# Substitutions in a nanobody directed at a SnoaL-like protein

The starting design was a 120-residue nanobody (VHH) that could not be placed with confidence on its target, a SnoaL-like domain-containing protein from Actinomycetes.

Starting design: EVQLVESGGGLVQPGGSLTLSCAASGSTFSPALFAWYRQAPGKKRELVAEIRLDGSTKYMDSVKGRFTISRDNAKNSVYLQMNSLRAEDTAVYYCAADTLGFGYGVTRHWGQGTLVTVSS

Target: MSEIIEATELAARRLLIDYTRDMAQSDEDPALIVDRTMTDDVVWVTNGTALTRDQLIAHAAPARKNATDGEMLIDELLVDGSRFAARCRLVAEHRKLGRVSMDWILTGEVAEDGRVRRIHQLTRST

The two are predicted to dock like this:
């Protein structure tokens, strides 16, 4: 596996596992989490809607209030140069809804500095 | 955005039956929870029944054994089968759906309501 492919895989796993965990389960400033994970010019589209940096940051509050024991399970991760595709399941105990599960299907791109620059994502509750 | 459309309300005699339907549109994923609420004139809106994505249900005591909630995830729809209807079941019935947003946030969506009248 080339150094570029290994770096891309590492960045994708940091996004999928570490970012999602830290936004939901830490008391760290969400802006710091977003900024170390993603480039300033990040494009994140989920279900056809582009998310701004402020919207990404704002999602931490409800996540921290509502979810416990959250876990991202990566079922498939494919890497081609600086790009990746993933099929994942996000599972958690939700304060109001009980056990919840979401499928994530996404493609992404990693910048030269190791931060994520693009995400295009479809999600579905399962 | 998610839109909920109820149907199936109407006038029935006591002891009769009615099926309410609610379809969720404008979403690419199934709601994590569907619920039916009702509100009679001059009373607070109250939960009638709810059903989660895994099929688990909850009912208010006065409707247990008479009402059945079900869902069709392929159609993003929820149903309320109401049997052995009583005058006190007269109300506007509202469909509600909870969707999980990015980051575990929950958004509750409400329908416009459908009137059920049980005449005595």
């Amino acid at each position: 596996m080339s150094e570029i492919i290994e770096a891309t895989e590492l960045a994708a796993r940091r996004l999928l596992i570490d970012y999602t965990r830290d936004m939901a389960q830490s008391d760290e400033d969400p802006a710091l989490i977003v900024d170390r994970t993603m480039t300033d010019d990040v494009v994140w589209v989920t279900n056809g809607t582009a998310l701004t940096r402020d919207q990404l940051i704002a999602h931490a509050a409800p996540a921290r209030k509502n979810a416990t024991d959250g876990e991202m399970l990566i079922d498939e991760l494919l890497v081609d140069g600086s790009r990746f595709a993933a099929r994942c399941r996000l599972v958690a105990e939700h304060r109001k809804l009980g056990r919840v599960s979401m499928d994530w299907i996404l493609t992404g791109e990693v910048a030269e500095d190791g931060r994520v620059r693009r995400i295009h994502q479809l999600t579905r509750s399962t | 955005e998610v839109q909920l459309v109820e149907s199936g309300g109407g006038l029935v005699q006591p002891g009769g039956s009615l099926t309410l339907s609610c379809a969720a549109s404008g979403s690419t994923f199934s709601p994590a929870l569907f619920a039916w609420y009702r509100q009679a004139p001059g009373k607070k809106r109250e939960l009638v029944a709810e059903i989660r994505l895994d099929g688990s249900t909850k009912y208010m005591d006065s409707v247990k054994g008479r009402f059945t909630i079900s869902r069709d995830n392929a159609k993003n729809s929820v149903y309320l089968q109401m049997n052995s209807l009583r005058a006190e079941d007269t109300a506007v019935y509202y469909c509600a759906a909870d969707t999980l947003g990015f980051g575990y946030g929950v958004t509750r969506h409400w329908g416009q309501g459908t009137l059920v009248t049980v005449s005595s």

All structures and effects reported here came from computational prediction of the complex, not from measurement. Residues are numbered sequentially along each chain, without an antibody numbering scheme. Substitutions were made only in the binder, and each variant was built on and compared with the best design so far, called the template.

1. With D98->G and G103->E, the binder likely ranked below the template. Both substitutions lay in CDR3, the third antigen-binding loop, and together they moved a negative charge along it. Neither design had a reliable pose, so contacts could not explain the decline.

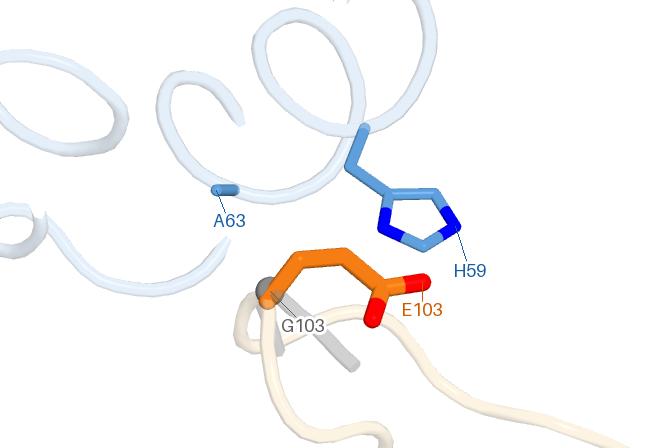
G103->E near target H59 and A63, with the old residue in gray, the new in orange and target residues in blue. Throughout, dashed lines are the polar contacts of just the one model drawn; the text follows the consensus of the predictions, so the two can differ.

2. The variant carrying F29->L and G101->S, modelled in complex with the target, was seemingly a weaker binder. CDR1 lost an aromatic ring and CDR3 a flexible glycine. Placement remained uncertain, leaving the cause open.

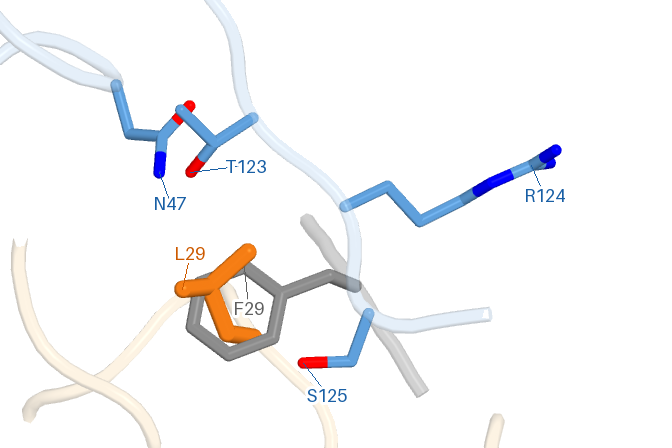
F29->L beside target N47, T123, R124 and S125.

3. In a word, the prediction for L100->K with G105->S was worse. A hydrophobic CDR3 side chain became charged, and a glycine in the same loop became a small polar residue. No dependable contacts were available to interpret.

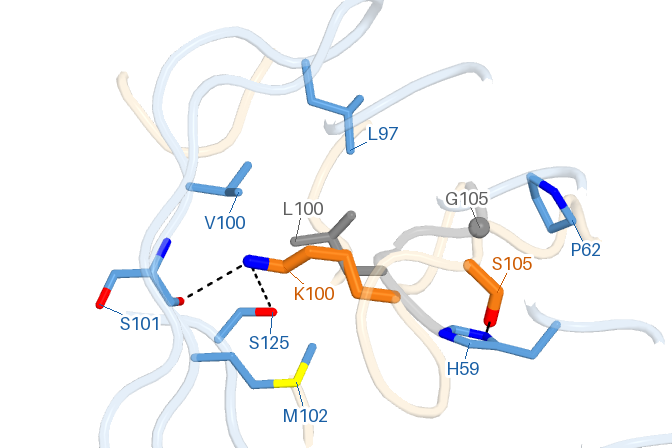
L100->K and G105->S with target H59, P62, L97, V100 and M102.

4. With A32->Y and V106->L, the design was predicted to fall behind the template. Both side chains grew, one in CDR1 and one in CDR3, but the added bulk did not settle the binder on a site.

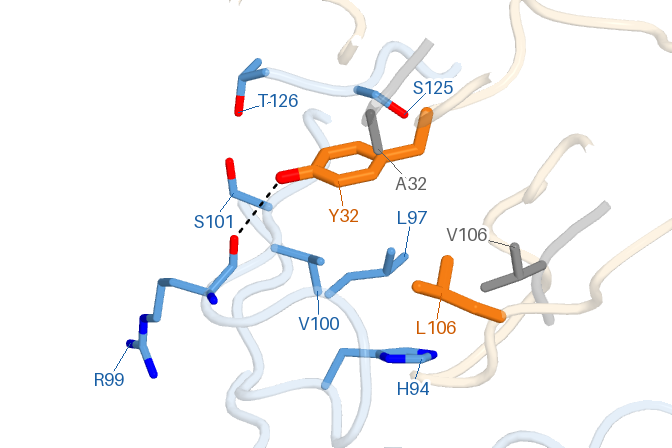
A32->Y and V106->L near target H94, L97, V100 and S125.

5. The variant with R52->L and L100->E appeared to bind more weakly when modelled. It removed a positive charge from CDR2 and put a negative one in CDR3, again without a defined pose. Both charged replacements of binder L100 had now accompanied a decline, although neither was tested alone.

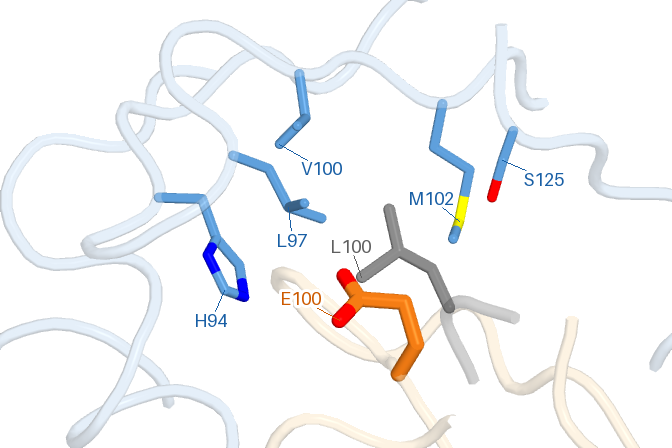
L100->E among target H94, L97, V100, M102 and S125.

6. The computed effect of G103->D with G105->R was, in short, favorable. A defined pose emerged, with CDR3 against a target helix. Binder D103 lay against target H59 and P62 and formed a backbone-to-backbone hydrogen bond with target A63, while binder R105 rested on target P62. Replacing two glycines may have steadied the loop while adding contact surface. This variant became the template.

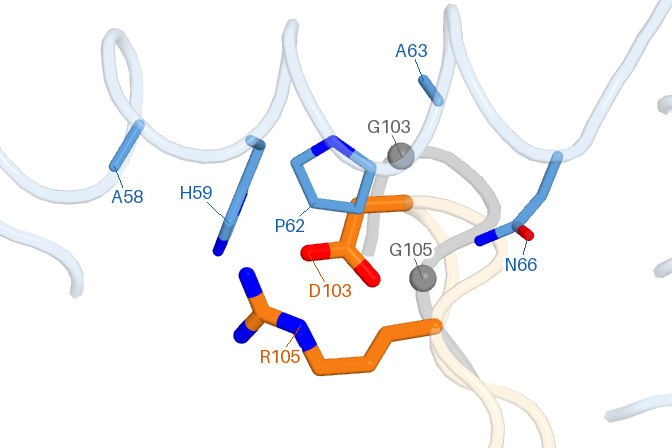
G103->D and G105->R along target A58, H59, P62, A63 and N66.

7. With F29->P and Y104->Q, the binder likely ranked far below the template. In CDR1, F29 had contacted target R124. In CDR3, Y104 had nestled among target A63, A67, L90, A92, H94, V100 and M102, with its backbone hydrogen-bonded to target N66 and H94. The variant could no longer be placed reliably. Glutamine probably suited this largely nonpolar pocket poorly, though proline may also have distorted CDR1.

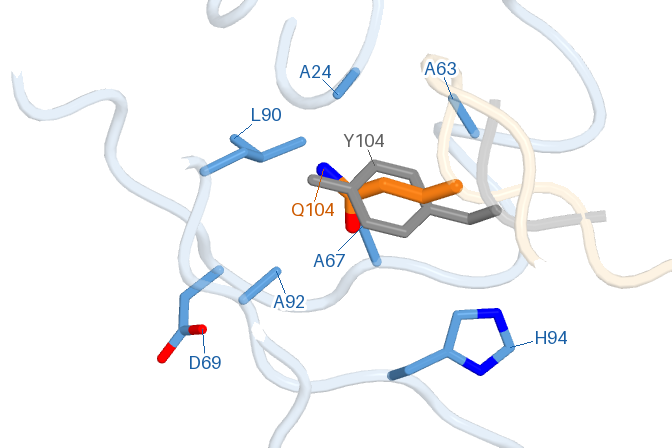
Y104->Q with target A63, A67, L90, A92 and H94.

8. The variant carrying F102->P and D103->G, modelled with the target, was seemingly a stronger binder. In CDR3, F102 had touched target T46, L51, H59 and W104, of which proline kept only H59. The restored G103 retained the backbone bond to target A63, showing that it needed no side chain. The reduced contacts did not explain the gain, but a proline-glycine pair may have favored the loop's turn. Both substitutions were carried forward.

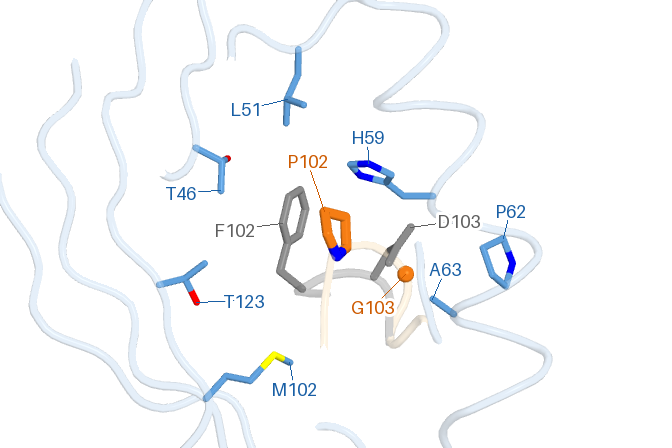
F102->P and D103->G near target T46, L51, H59, P62 and A63.

9. Put briefly, the prediction for L100->T with Y104->S was far worse. Binder L100 had leaned on target L97, V100 and M102, beside the pocket holding binder Y104. With small polar residues at both CDR3 positions, the pose became uncertain. As in variant 7, loss of hydrophobic burial was a plausible cause.

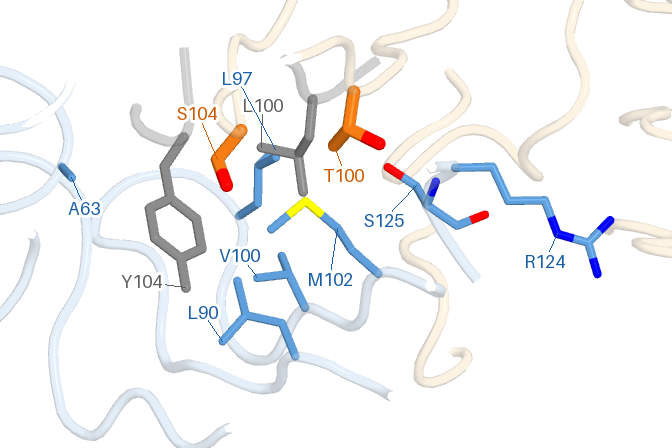
L100->T and Y104->S, overlaid on the earlier design's pose, with target A63, L90, L97, V100 and M102.

10. With F29->N and R105->G, predicted binding fell far below that of the template. The substitutions removed the CDR1 ring that met target R124 and the CDR3 side chain that met target P62, and no trustworthy pose remained. These contacts may have braced separate edges of the site, but their contributions could not be separated.

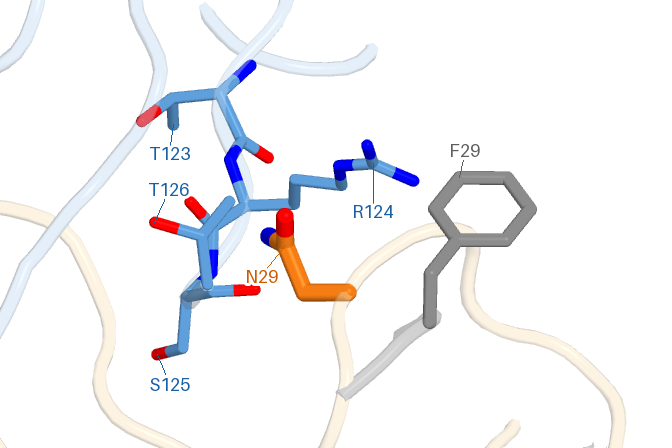
F29->N, overlaid on the earlier design's pose, beside target T123 to T126.

11. The variant with A32->Y and L53->R seemed a stronger binder in the modelled complex. In CDR1, A32 had only grazed target L97, whereas tyrosine reached target L97, V100 and S125 and hydrogen-bonded to the backbone of target S101. In CDR2, R53 replaced leucine's packing against target T126 with a hydrogen bond to its backbone. Binder F29 shifted from target R124 to S125, and binder L33 eased away from target L97. Since A32->Y had also appeared in the weaker variant 4, any benefit probably depended on an established pose or on the accompanying substitution. Both changes entered the template.

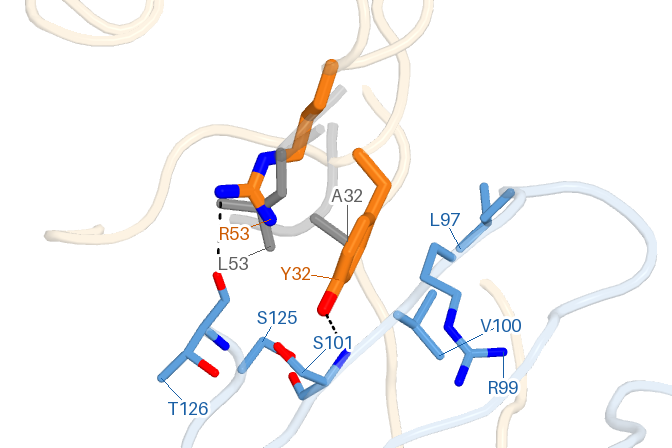
A32->Y and L53->R with target L97, V100, S101, S125 and T126.

12. The computed effect of R53->N with G103->L was, in short, strongly unfavorable. The shorter N53 lost the bond to target T126 and found no lasting partner. L103 touched target H59 but gave up the backbone bond to target A63, suggesting that its bulk displaced CDR3. Binder R105 also left target P62, although binder L100 gained contact with target L97.

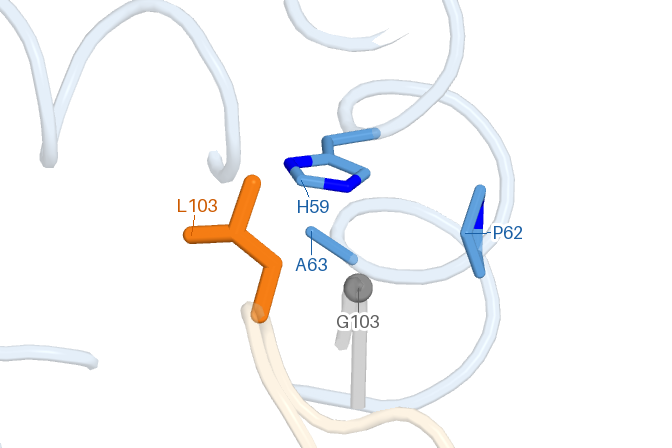
G103->L beside target H59, P62 and A63.

13. With L33->I and R52->S, the binder likely ranked below the template. In CDR1, I33 settled against target L97, where leucine had only brushed target K96 and L97. In CDR2, serine lost arginine's hydrogen bond to the backbone of target K96 and made no persistent contact. That loss plausibly outweighed the closer packing.

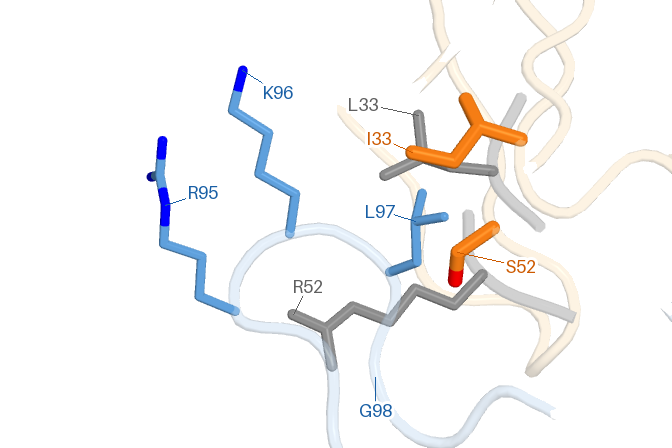
L33->I and R52->S along the target loop from R95 to G98.

14. The variant carrying D98->Y and V106->T, modelled in complex, was seemingly a stronger binder. In CDR3, D98 had scarcely reached target L97, whereas Y98 lay against target K96; T106 kept valine's contact with target L97. Elsewhere, binder E50 gained a salt bridge with target K96, binder R52 gained packing against target L97, and binder F29 moved from target S125 back to R124. The new ring may have held the lysine's hydrocarbon stem in position for the salt bridge, though neither substitution was isolated. Both were retained.

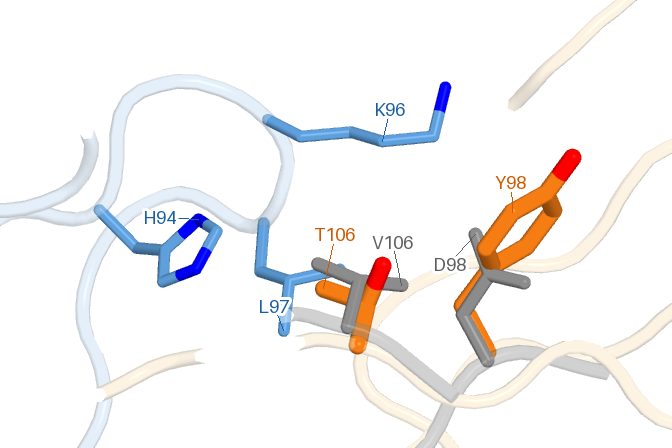
D98->Y and V106->T near target H94, K96 and L97.

15. In brief, the prediction for Y32->S with R52->N was much worse. S32 kept contact with target L97 but lost target V100, S125 and the bond to S101. Binder R52 had bonded to the backbone of target R95 and K96 and lain against target L97 and G98, whereas asparagine only skimmed L97. The salt bridge from binder E50 and the contact of binder F29 with target T126 also disappeared. Both replacements were probably too short for these roles.

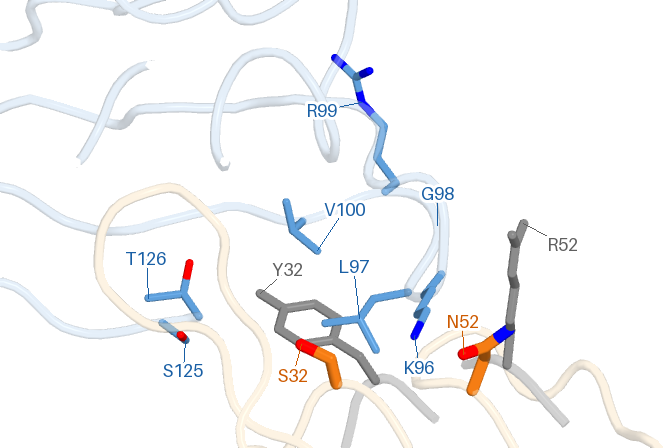
Y32->S and R52->N with target K96, L97, G98, V100 and S125.

16. With R53->N and R105->G, the design was predicted to trail the template. N53 again lost the bond to target T126, and G105 only brushed target P62, N66 and H94. Binder F29 also lost target T126, while binder Y104 exchanged target M102 for L90. The decline was milder than in variants 10 and 12, each of which shared one substitution, hinting that F29->N and G103->L had done harm there, although the templates differed.

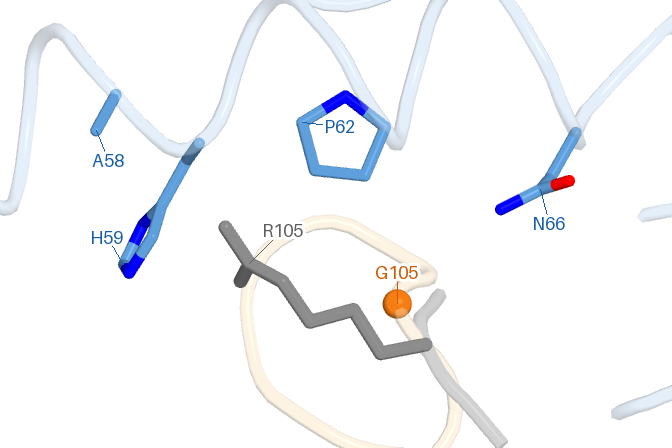
R105->G beside target A58, H59, P62 and N66.

17. The variant with P102->T and Y104->F, modelled with the target, was seemingly no different as a binder. In CDR3, T102 stayed against target H59 and added a hydrogen bond to it. F104 occupied the same pocket as tyrosine, trading target M102 for L90 and preserving its backbone bonds to target N66 and H94. The ring thus appeared to matter more than the hydroxyl, unless the two substitutions offset each other. The template was unchanged.

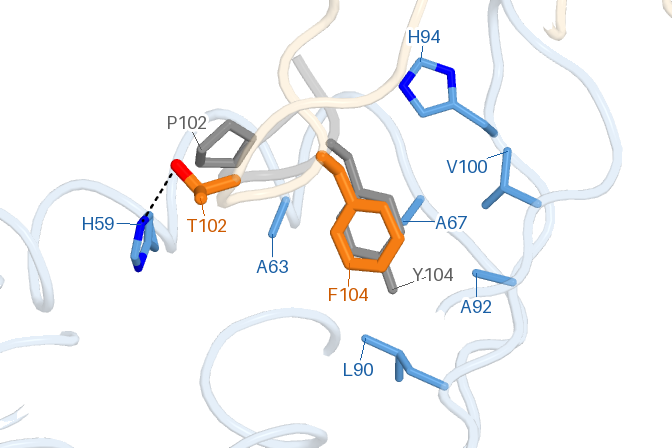
P102->T and Y104->F among target H59, A63, A67, L90, A92, H94 and V100.

The best design was variant 14, which differed from the start by A32->Y, L53->R, D98->Y, F102->P, G105->R and V106->T. It was predicted to be a far better binder than the starting design, and its interface was modelled with moderate confidence.

Final design: EVQLVESGGGLVQPGGSLTLSCAASGSTFSPYLFAWYRQAPGKKRELVAEIRRDGSTKYMDSVKGRFTISRDNAKNSVYLQMNSLRAEDTAVYYCAAYTLGPGYRTTRHWGQGTLVTVSS

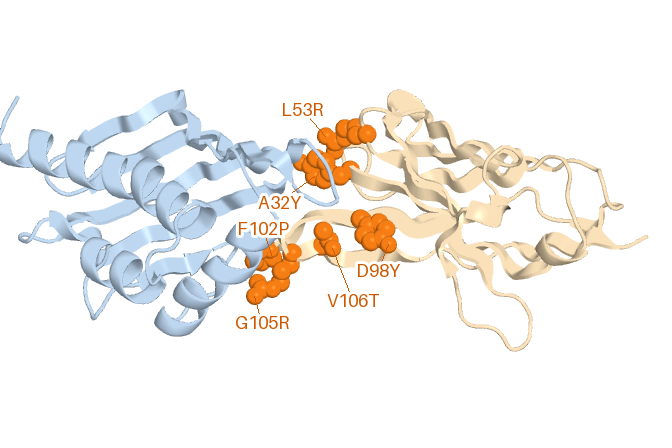
The final complex, with the target in pale blue, the binder in pale orange and side chains that differ from the start as orange spheres.

Because substitutions came in pairs, preferences at individual positions remained inferences. In CDR3, the predictions favored an aromatic residue at 104, tyrosine or phenylalanine, for the pocket lined by target A63, A67, A92, H94 and V100, with a hydrophobic L100 over target L97, V100 and M102. Along the target helix, they favored proline or threonine at binder 102 against H59, glycine at binder 103 for the backbone bond to A63, and arginine at binder 105 over P62.

Around this core, the predictions favored side chains with reach. Binder Y32 covered target L97 and V100, binder F29 met the target's C-terminal residues, and binder R52 and R53 hydrogen-bonded to the target backbone at R95 and K96 and at T126, respectively. Binder Y98 and E50 gave target K96 both a ring to rest on and an opposite charge, while binder L33 and T106 flanked target L97. The changes to avoid, on these predictions, were small or polar nonaromatic residues at binder 104, polar or charged ones at 100, a bulky residue at 103, loss of the ring at 29, and shorter side chains at 32, 52, 53 or 105.